User: The target is the SIS domain-containing protein from Mumia sp. ZJ1417: MRNAADHSLDVLATEAAAIATATRVHVYAVSGSGVMARELELRLSRIGVACWTYADVHDGLVAAAQLSAPDVAIAISYSGETDETLDMLAIARDHGAGTVAITAGPRSRLAKLADHVLVTVAEETTFQDGPLASRHSELAVVEMLYLAVGQRAVRPRRPERRTRTTRTHPR

The starting binder is: DSDELRRKFERLYREAKRLLKKSNNPFTPDLRKLLKMIRELYDKADGDDSTPIETFVLMLEAMIRILEDFEEDQ

The predicted pose of the binder on its target:
Amino acid sequence: MRNAADHSLDVLATEAAAIATATRVHVYAVSGSGVMARELELRLSRIGVACWTYADVHDGLVAAAQLSAPDVAIAISYSGETDETLDMLAIARDHGAGTVAITAGPRSRLAKLADHVLVTVAEETTFQDGPLASRHSELAVVEMLYLAVGQRAVRPRRPERRTRTTRTHPR
Amino acid sequence: DSDELRRKFERLYREAKRLLKKSNNPFTPDLRKLLKMIRELYDKADGDDSTPIETFVLMLEAMIRILEDFEEDQ
């Protein structure tokens, strides 16, 4: 088993492929993490991904129970220790969705729960990141995921798609 | 370690720039802006430890993977 957690950003392309072909994508996040979940959802929606965010655990648990393969559930939690977010992702996983965590806690419960982890830089801990670096690290990960998905979502049909019979042969 | 990571960052940065110059990826403008953001964050890092450098190296590796995947499909 290759350790995807050691190379979380290296698995970005793999997760982007899963998201680009997913029937549904859910993003679970509460409180302050909800802002980044909304940013991700808006970007994915722009490129045609069916994506919903859930910030209320009651609604999120019900929604998570509807997932199946090849759906994808993404959880965003700075610490990776947010019970509501863990609960929603666990239900999604139990129903067969692929799971992704976005967190600054690579050893957190969230990171251990998810199939794949995209690690952000720890926020405001000392001199490690500087104030600007920690905010931009989170946004950079969201942007990279969005762009990785976007290029995969458009590429299958770009070459010589002038043949109108391939996908629109209603005849 | 830190010096090795900085050398790796510079090598990957040059590779990402090279791939972006020849890419027909429709998101190339957004990828160029992202690459500049990563560079600026790297340059502004305090040098307090190697953690930010590792993260920026990983970001460049992922970016190169994204560009190479697109190129393979052409």

Advisor: All structures and outcomes here are computed predictions, not laboratory measurements.

User: The first round changes the binder's phenylalanine 27 to tryptophan and proline 52 to leucine. Phe27, in a loop, lies against the target's Ile47, Leu147, Gly150, Gln151 and Val154; Pro52, in helix 3, has no stable contact. What happens?

Advisor: It is a large predicted loss, leaving no reliable binding geometry. Tryptophan may be too bulky for that patch, though Leu52 could also be responsible. The starting design remains the baseline.

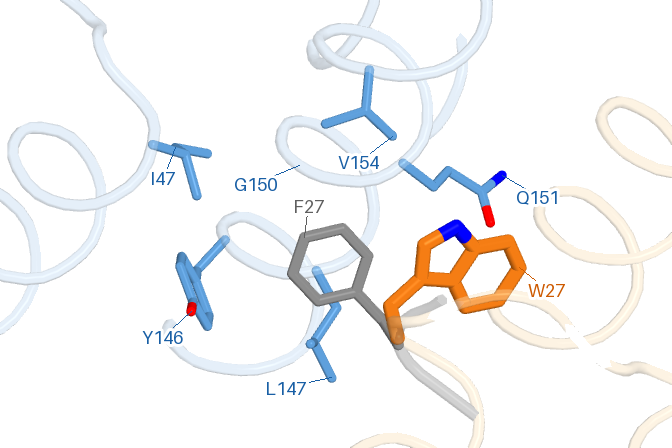
Phenylalanine 27 to tryptophan, overlaid on the earlier pose near Ile47, Leu147 and Val154, with the old side chain gray, the new orange and target residues blue. Dashes in these pictures mark polar contacts in a single prediction; some don't hold up in repeat predictions, and the text doesn't count them.

User: What about aspartate 30 to isoleucine with arginine 65 to methionine? Asp30, in helix 2, rests on target Leu147; Arg65, in helix 3, grazes target Asp10.

Advisor: The pair comes out far behind in the prediction and is dropped. The complex is too uncertain to show why, though both mutations remove surface charges.

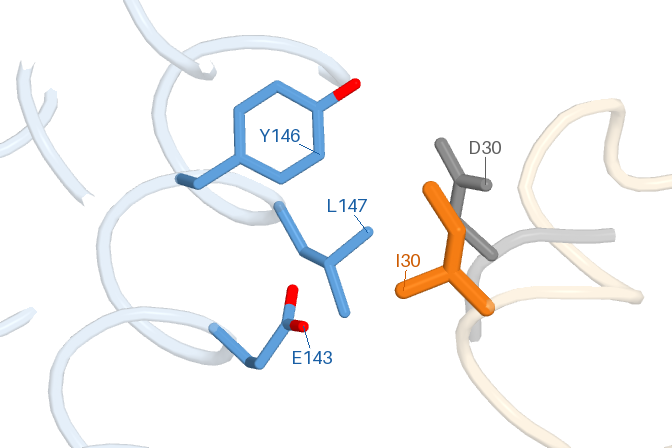
Aspartate 30 to isoleucine, beside target Glu143, Tyr146 and Leu147.

User: And proline 26 to alanine with phenylalanine 27 to leucine? Pro26 touches target Arg158, next to Phe27's patch.

Advisor: This is expected to reduce affinity sharply, so the baseline stays. No dependable pose emerges. Alanine may loosen the loop, or leucine may cover less than the aromatic ring does.

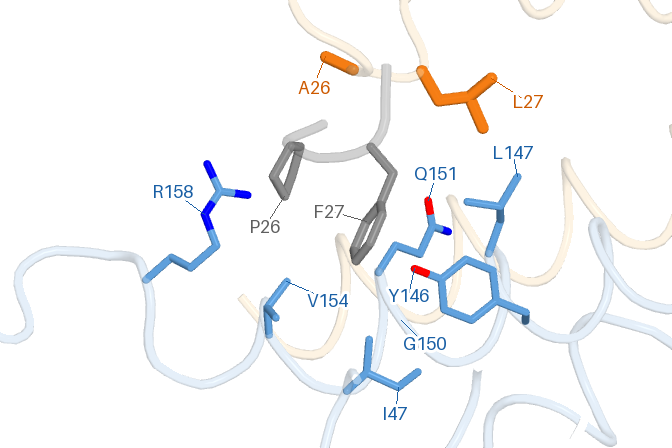
Proline 26 to alanine and phenylalanine 27 to leucine, overlaid on the earlier pose near target Leu147, Val154 and Arg158.

User: Next is asparagine 24 to glutamine with alanine 45 to valine, both in loops. Asn24 brushes target Arg158; Ala45 has no regular partner.

Advisor: A predicted gain makes this the new baseline. Gln24 holds no lasting contact, while Val45 lightly meets target Thr126, Phe127 and Gln128. Binder Leu41 gains Phe127 and Ala133, and binder Lys44 gains Asp129. The larger valine may help seat this end against the target loop, although neither mutation is tested alone.

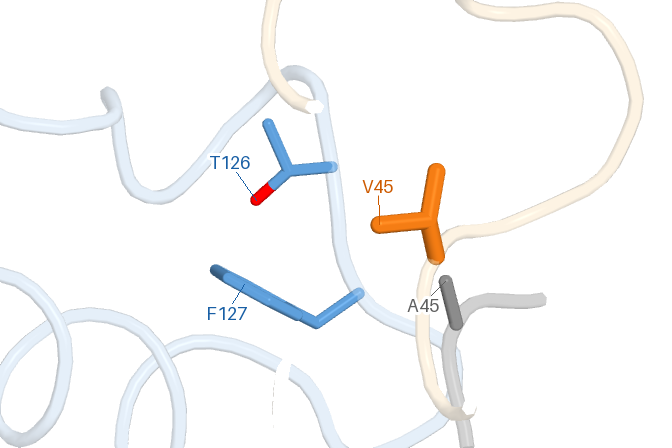
Alanine 45 to valine, beside target Thr126 and Phe127.

User: How about leucine 41 to valine and methionine 59 to arginine? Leu41, in helix 2, contacts target Phe127, Ala133, His136 and Ser137; Met59, in helix 3, covers Ala140 and Met144.

Advisor: They are predicted to be harmful and are discarded. Val41 retains only Phe127 and His136. Arg59 keeps Met144 and hydrogen-bonds to Ser137 and the backbone of Val119 and Thr120. Those bonds perhaps cannot repay the lost packing and the cost of confining a charge.

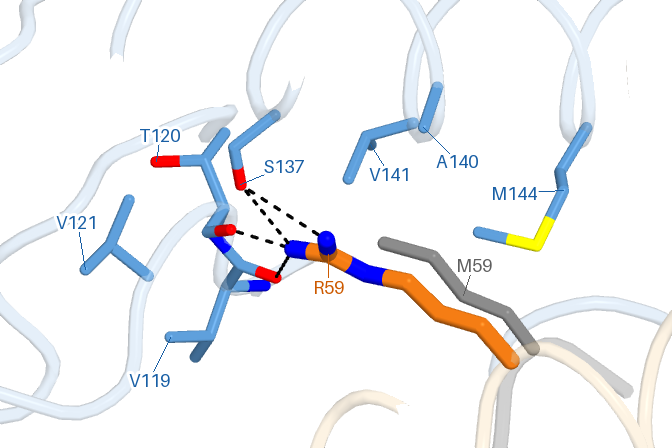
Methionine 59 to arginine, among target Val119, Thr120, Ser137 and Met144.

User: In helix 3, what of glutamate 54 to tryptophan and leucine 58 to phenylalanine? Glu54 skims target Ala4; Leu58 sits on Ala5 and Ser8.

Advisor: They are predicted to be harmless, but the baseline stays. Trp54 meets target Asp6, and Phe58 reaches Ser8, Leu9, Leu12 and Met144. The contacts don't explain why broader packing brings no benefit.

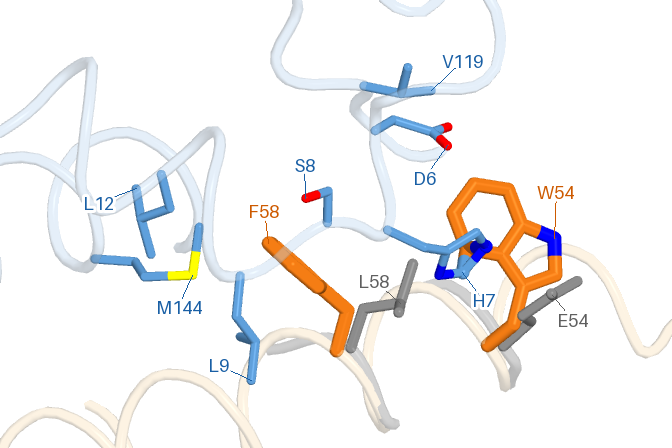
Leucine 58 to phenylalanine and glutamate 54 to tryptophan, near target Asp6, Ser8, Leu9 and Leu12.

User: Suppose we change phenylalanine 27 to serine and aspartate 30 to isoleucine? Both original residues touch target Leu147.

Advisor: The predicted loss is large, and the pair is set aside. No convincing complex forms. Serine probably leaves Phe27's largely nonpolar patch uncovered, but Ile30 also appears in an earlier large loss.

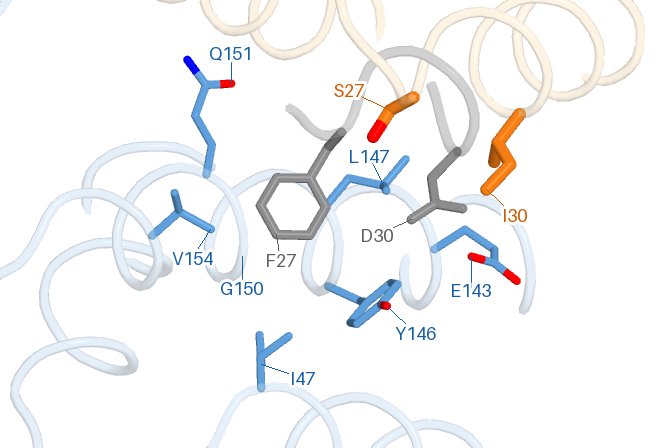
Phenylalanine 27 to serine and aspartate 30 to isoleucine, near target Ile47, Tyr146, Leu147 and Val154.

User: Then aspartate 30 to methionine with valine 45 to histidine? Asp30 rests on target Leu147, and Val45 grazes Thr126 through Gln128.

Advisor: This comes out behind in the prediction and is not kept. Met30 adds target Tyr146, but His45 loses hold of the target loop, and the contacts that binder Leu41 and Lys44 gained alongside Val45 disappear. Histidine may fit that spot poorly.

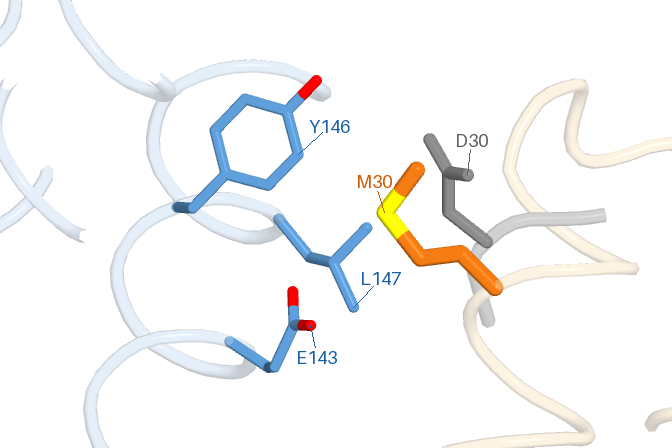
Aspartate 30 to methionine, beside target Glu143, Tyr146 and Leu147.

User: What do threonine 55 to valine and alanine 62 to isoleucine do in helix 3? Thr55 contacts target Val121; Ala62 just reaches Leu9, Leu12 and Met144.

Advisor: They are expected to reduce affinity, so neither is retained. Val55 keeps Val121 and Ile62 presses more fully on alanine's partners, yet binder contacts with target Thr126, Phe127 and Asp129 vanish. The added bulk may shift the binder off that loop.

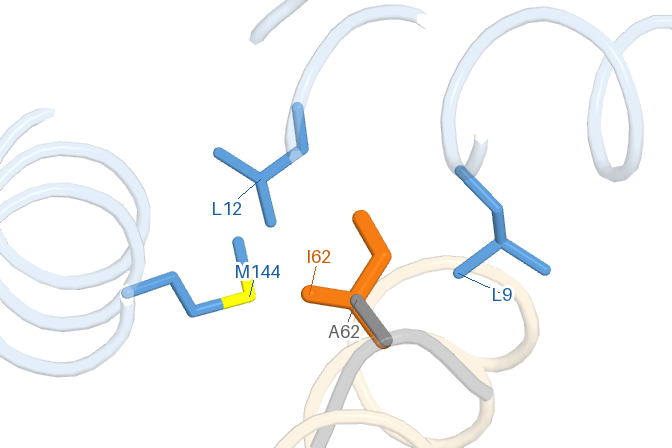
Alanine 62 to isoleucine, against target Leu9, Leu12 and Met144.

User: And leucine 41 to tyrosine with valine 45 to leucine? Both current residues border target Phe127, with Leu41 also on Ala133, His136 and Ser137.

Advisor: The variant falls far behind in the prediction and is dropped. Its placement is uncertain; two larger side chains may overcrowd this corner.

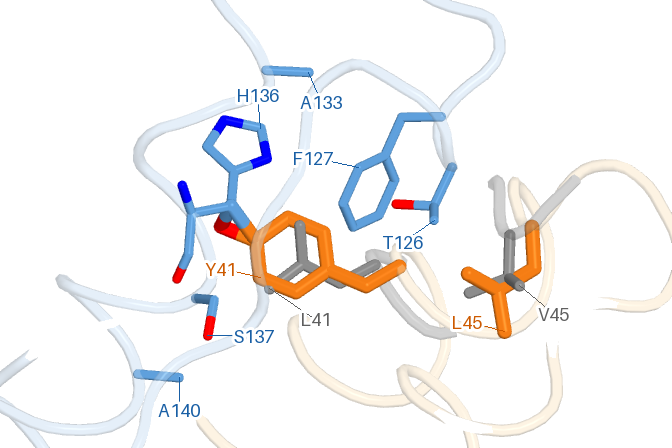
Leucine 41 to tyrosine and valine 45 to leucine, near target Thr126, Phe127 and His136.

User: Consider leucine 34 to phenylalanine and leucine 58 to methionine. Leu34, in helix 2, lies on target Ala140, Met144 and Leu147; Leu58 on Ala5 and Ser8.

Advisor: They are predicted to be very harmful, leaving the baseline unchanged. No trustworthy pose results. Since position 58 tolerates phenylalanine in another round, I suspect crowding at 34, though that is unproven.

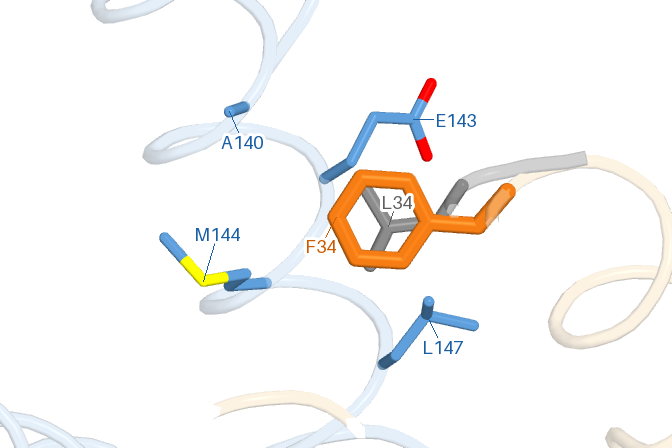
Leucine 34 to phenylalanine, near target Ala140, Met144 and Leu147.

User: What about methionine 37 to leucine and proline 52 to alanine? Met37, in helix 2, touches target Leu139 and Ala140; Pro52 now touches Val121 and Thr126.

Advisor: The pair comes out ahead in the prediction and becomes the baseline. Leu37 keeps Ala140, and Ala52 only brushes Val121 and Thr125. Binder Arg65 gains a salt bridge to target Asp10. Leucine is less flexible than methionine and alanine favors helices, so a steadier binder is one possible explanation.

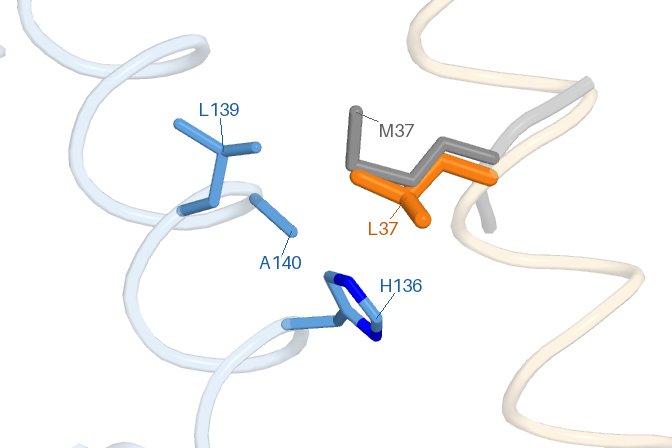
Methionine 37 to leucine, beside target His136, Leu139 and Ala140.

User: Now aspartate 46 to asparagine with threonine 55 to glutamine? Asp46, in a loop, leans on target Thr126 and shares a backbone hydrogen bond with it; Thr55 contacts Val121.

Advisor: These are expected to enhance affinity, and both join the baseline. Asn46 keeps that bond and adds others to the backbone of target Thr125 and Thr126. Gln55 retains Val121 and bonds to Val119's backbone. Amides can donate hydrogen bonds to backbone carbonyls, which aspartate cannot, so either may contribute.

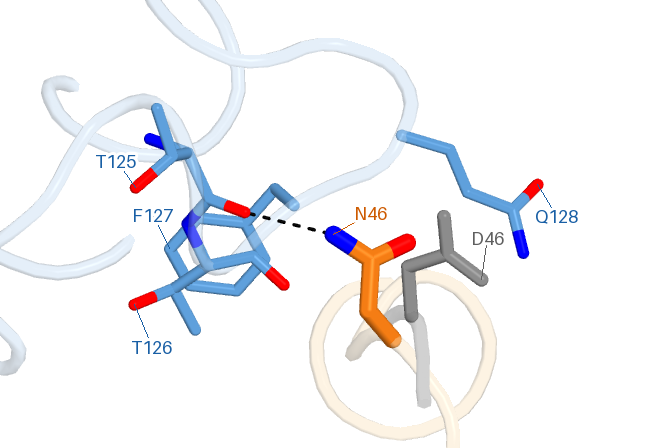
Aspartate 46 to asparagine, along target Thr125, Thr126, Phe127 and Gln128.

User: How do glutamate 54 to serine, leucine 58 to isoleucine and phenylalanine 70 to methionine fare? Glu54 has no steady partner, Leu58 touches target Ala5 and Ser8, and Phe70, in helix 3, touches Gln151.

Advisor: They come out level in the prediction and are not adopted. Ser54 stays free, Ile58 keeps Ala5 and Met70 keeps Gln151. Binder Asn25, Phe27 and Ile66 lose Gln151, while binder Leu37 gains His136. These positions seem fairly tolerant.

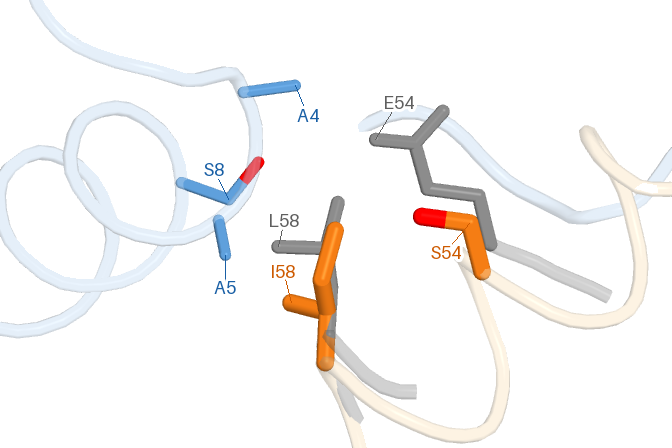
Leucine 58 to isoleucine and glutamate 54 to serine, near target Ala4, Ala5 and Ser8.

User: And alanine 62 to valine with arginine 65 to leucine? Ala62 contacts target Met144; Arg65 lies on Leu9 and pairs with Asp10.

Advisor: The result is a predicted loss, so both are discarded. Val62 keeps Met144 and Leu65 touches Ala5 and Leu9, but the salt bridge is gone and binder Ile66 loses Ala148 and Gln151. The missing charge or valine's branching could be the cause.

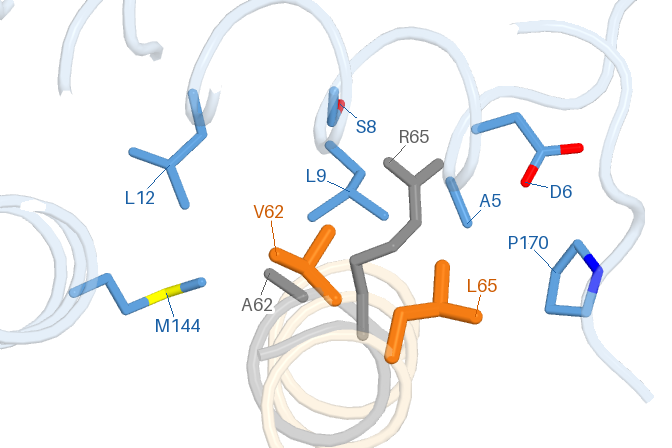
Alanine 62 to valine and arginine 65 to leucine, near target Ala5, Leu9 and Met144.

User: What of leucine 34 to lysine and alanine 62 to serine? Both current residues touch target Met144, and Leu34 also meets Ala140, Glu143 and Leu147.

Advisor: Affinity is expected to drop steeply, and the baseline stands. The binder finds no clear placement. Despite nearby Glu143, this surface is mostly nonpolar and probably suits neither a charge nor a hydroxyl.

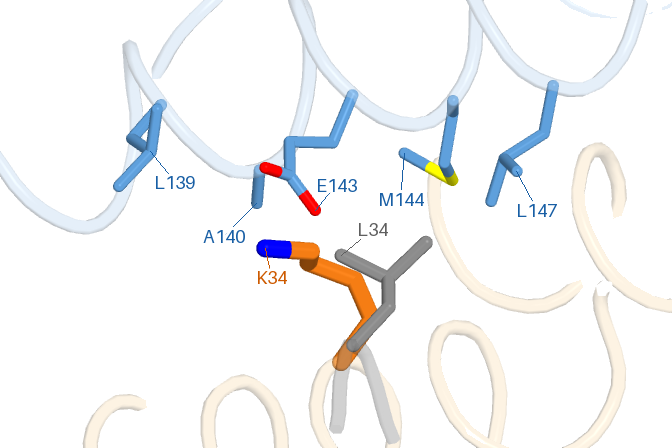
Leucine 34 to lysine, near target Ala140, Glu143, Met144 and Leu147.

User: What about lysine 44 to serine, methionine 59 to glutamine and methionine 63 to leucine? Lys44, ending helix 2, forms a salt bridge with target Asp129 and a backbone bond with Gln128. In helix 3, Met59 rests on target Met144, which Met63 grazes.

Advisor: Together they are predicted to be helpful and are kept. Ser44 preserves the backbone bond without the salt bridge, Gln59 still touches Met144, and Leu63 has no stable contact. Binder Asn46 now packs against target Thr126 and Phe127 and bonds to Phe127's backbone. A smaller residue 44 may let the loops settle together, but the three effects cannot be separated.

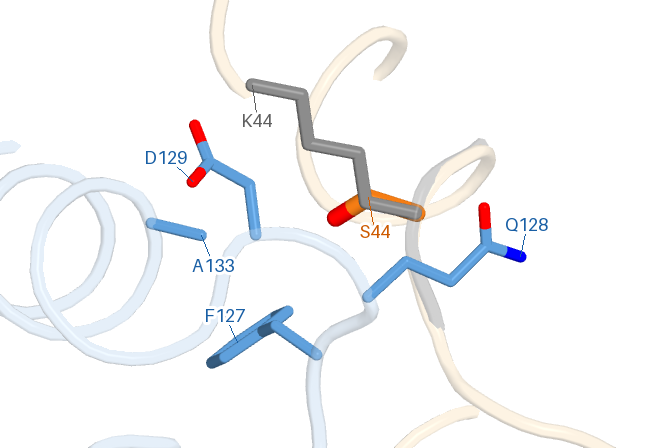
Lysine 44 to serine, beside target Phe127, Gln128 and Asp129.

User: Which design is best overall, and what does this target want?

Advisor: That latest baseline comes out far ahead of the start in the prediction, with a confidently modelled interface: DSDELRRKFERLYREAKRLLKKSQNPFTPDLRKLLKLIRELYDSVNGDDSTAIEQFVLQLEALIRILEDFEEDQ

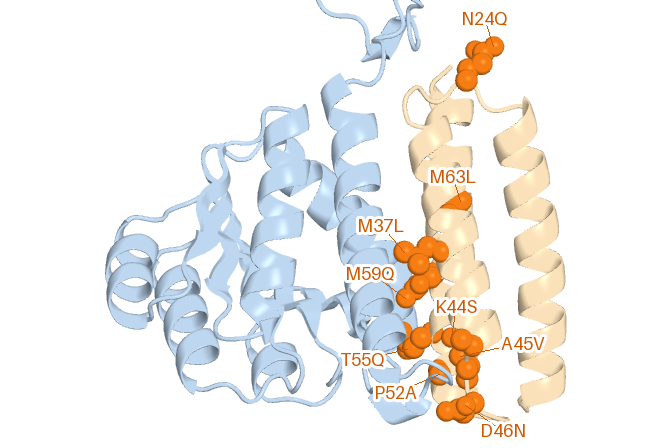
The final complex, target pale blue and binder pale orange, with side chains that differ from the start as orange spheres.

The predictions favor a nonpolar core fitted to the target's helices: binder Phe27 on Ile47, Leu147 and Val154, Leu34 on Ala140, Met144 and Leu147, and Leu37 and Leu41 around His136. They favor compact Val45 and hydrogen-bonding Asn46 against the target loop from Thr125 to Gln128, with binder Ser44 bonding through its backbone. In helix 3, they favor neutral glutamines at 55 and 59, small Ala62, and Arg65 facing target Asp10, while positions 54, 58 and 70 appear more forgiving.

Because mutations come in groups, individual preferences are inferences. Still, the predictions argue against replacing Phe27 or Ala62, making Asp30 hydrophobic, resizing Leu34 or Leu41, enlarging Val45, or putting positive charge at 34 or 59.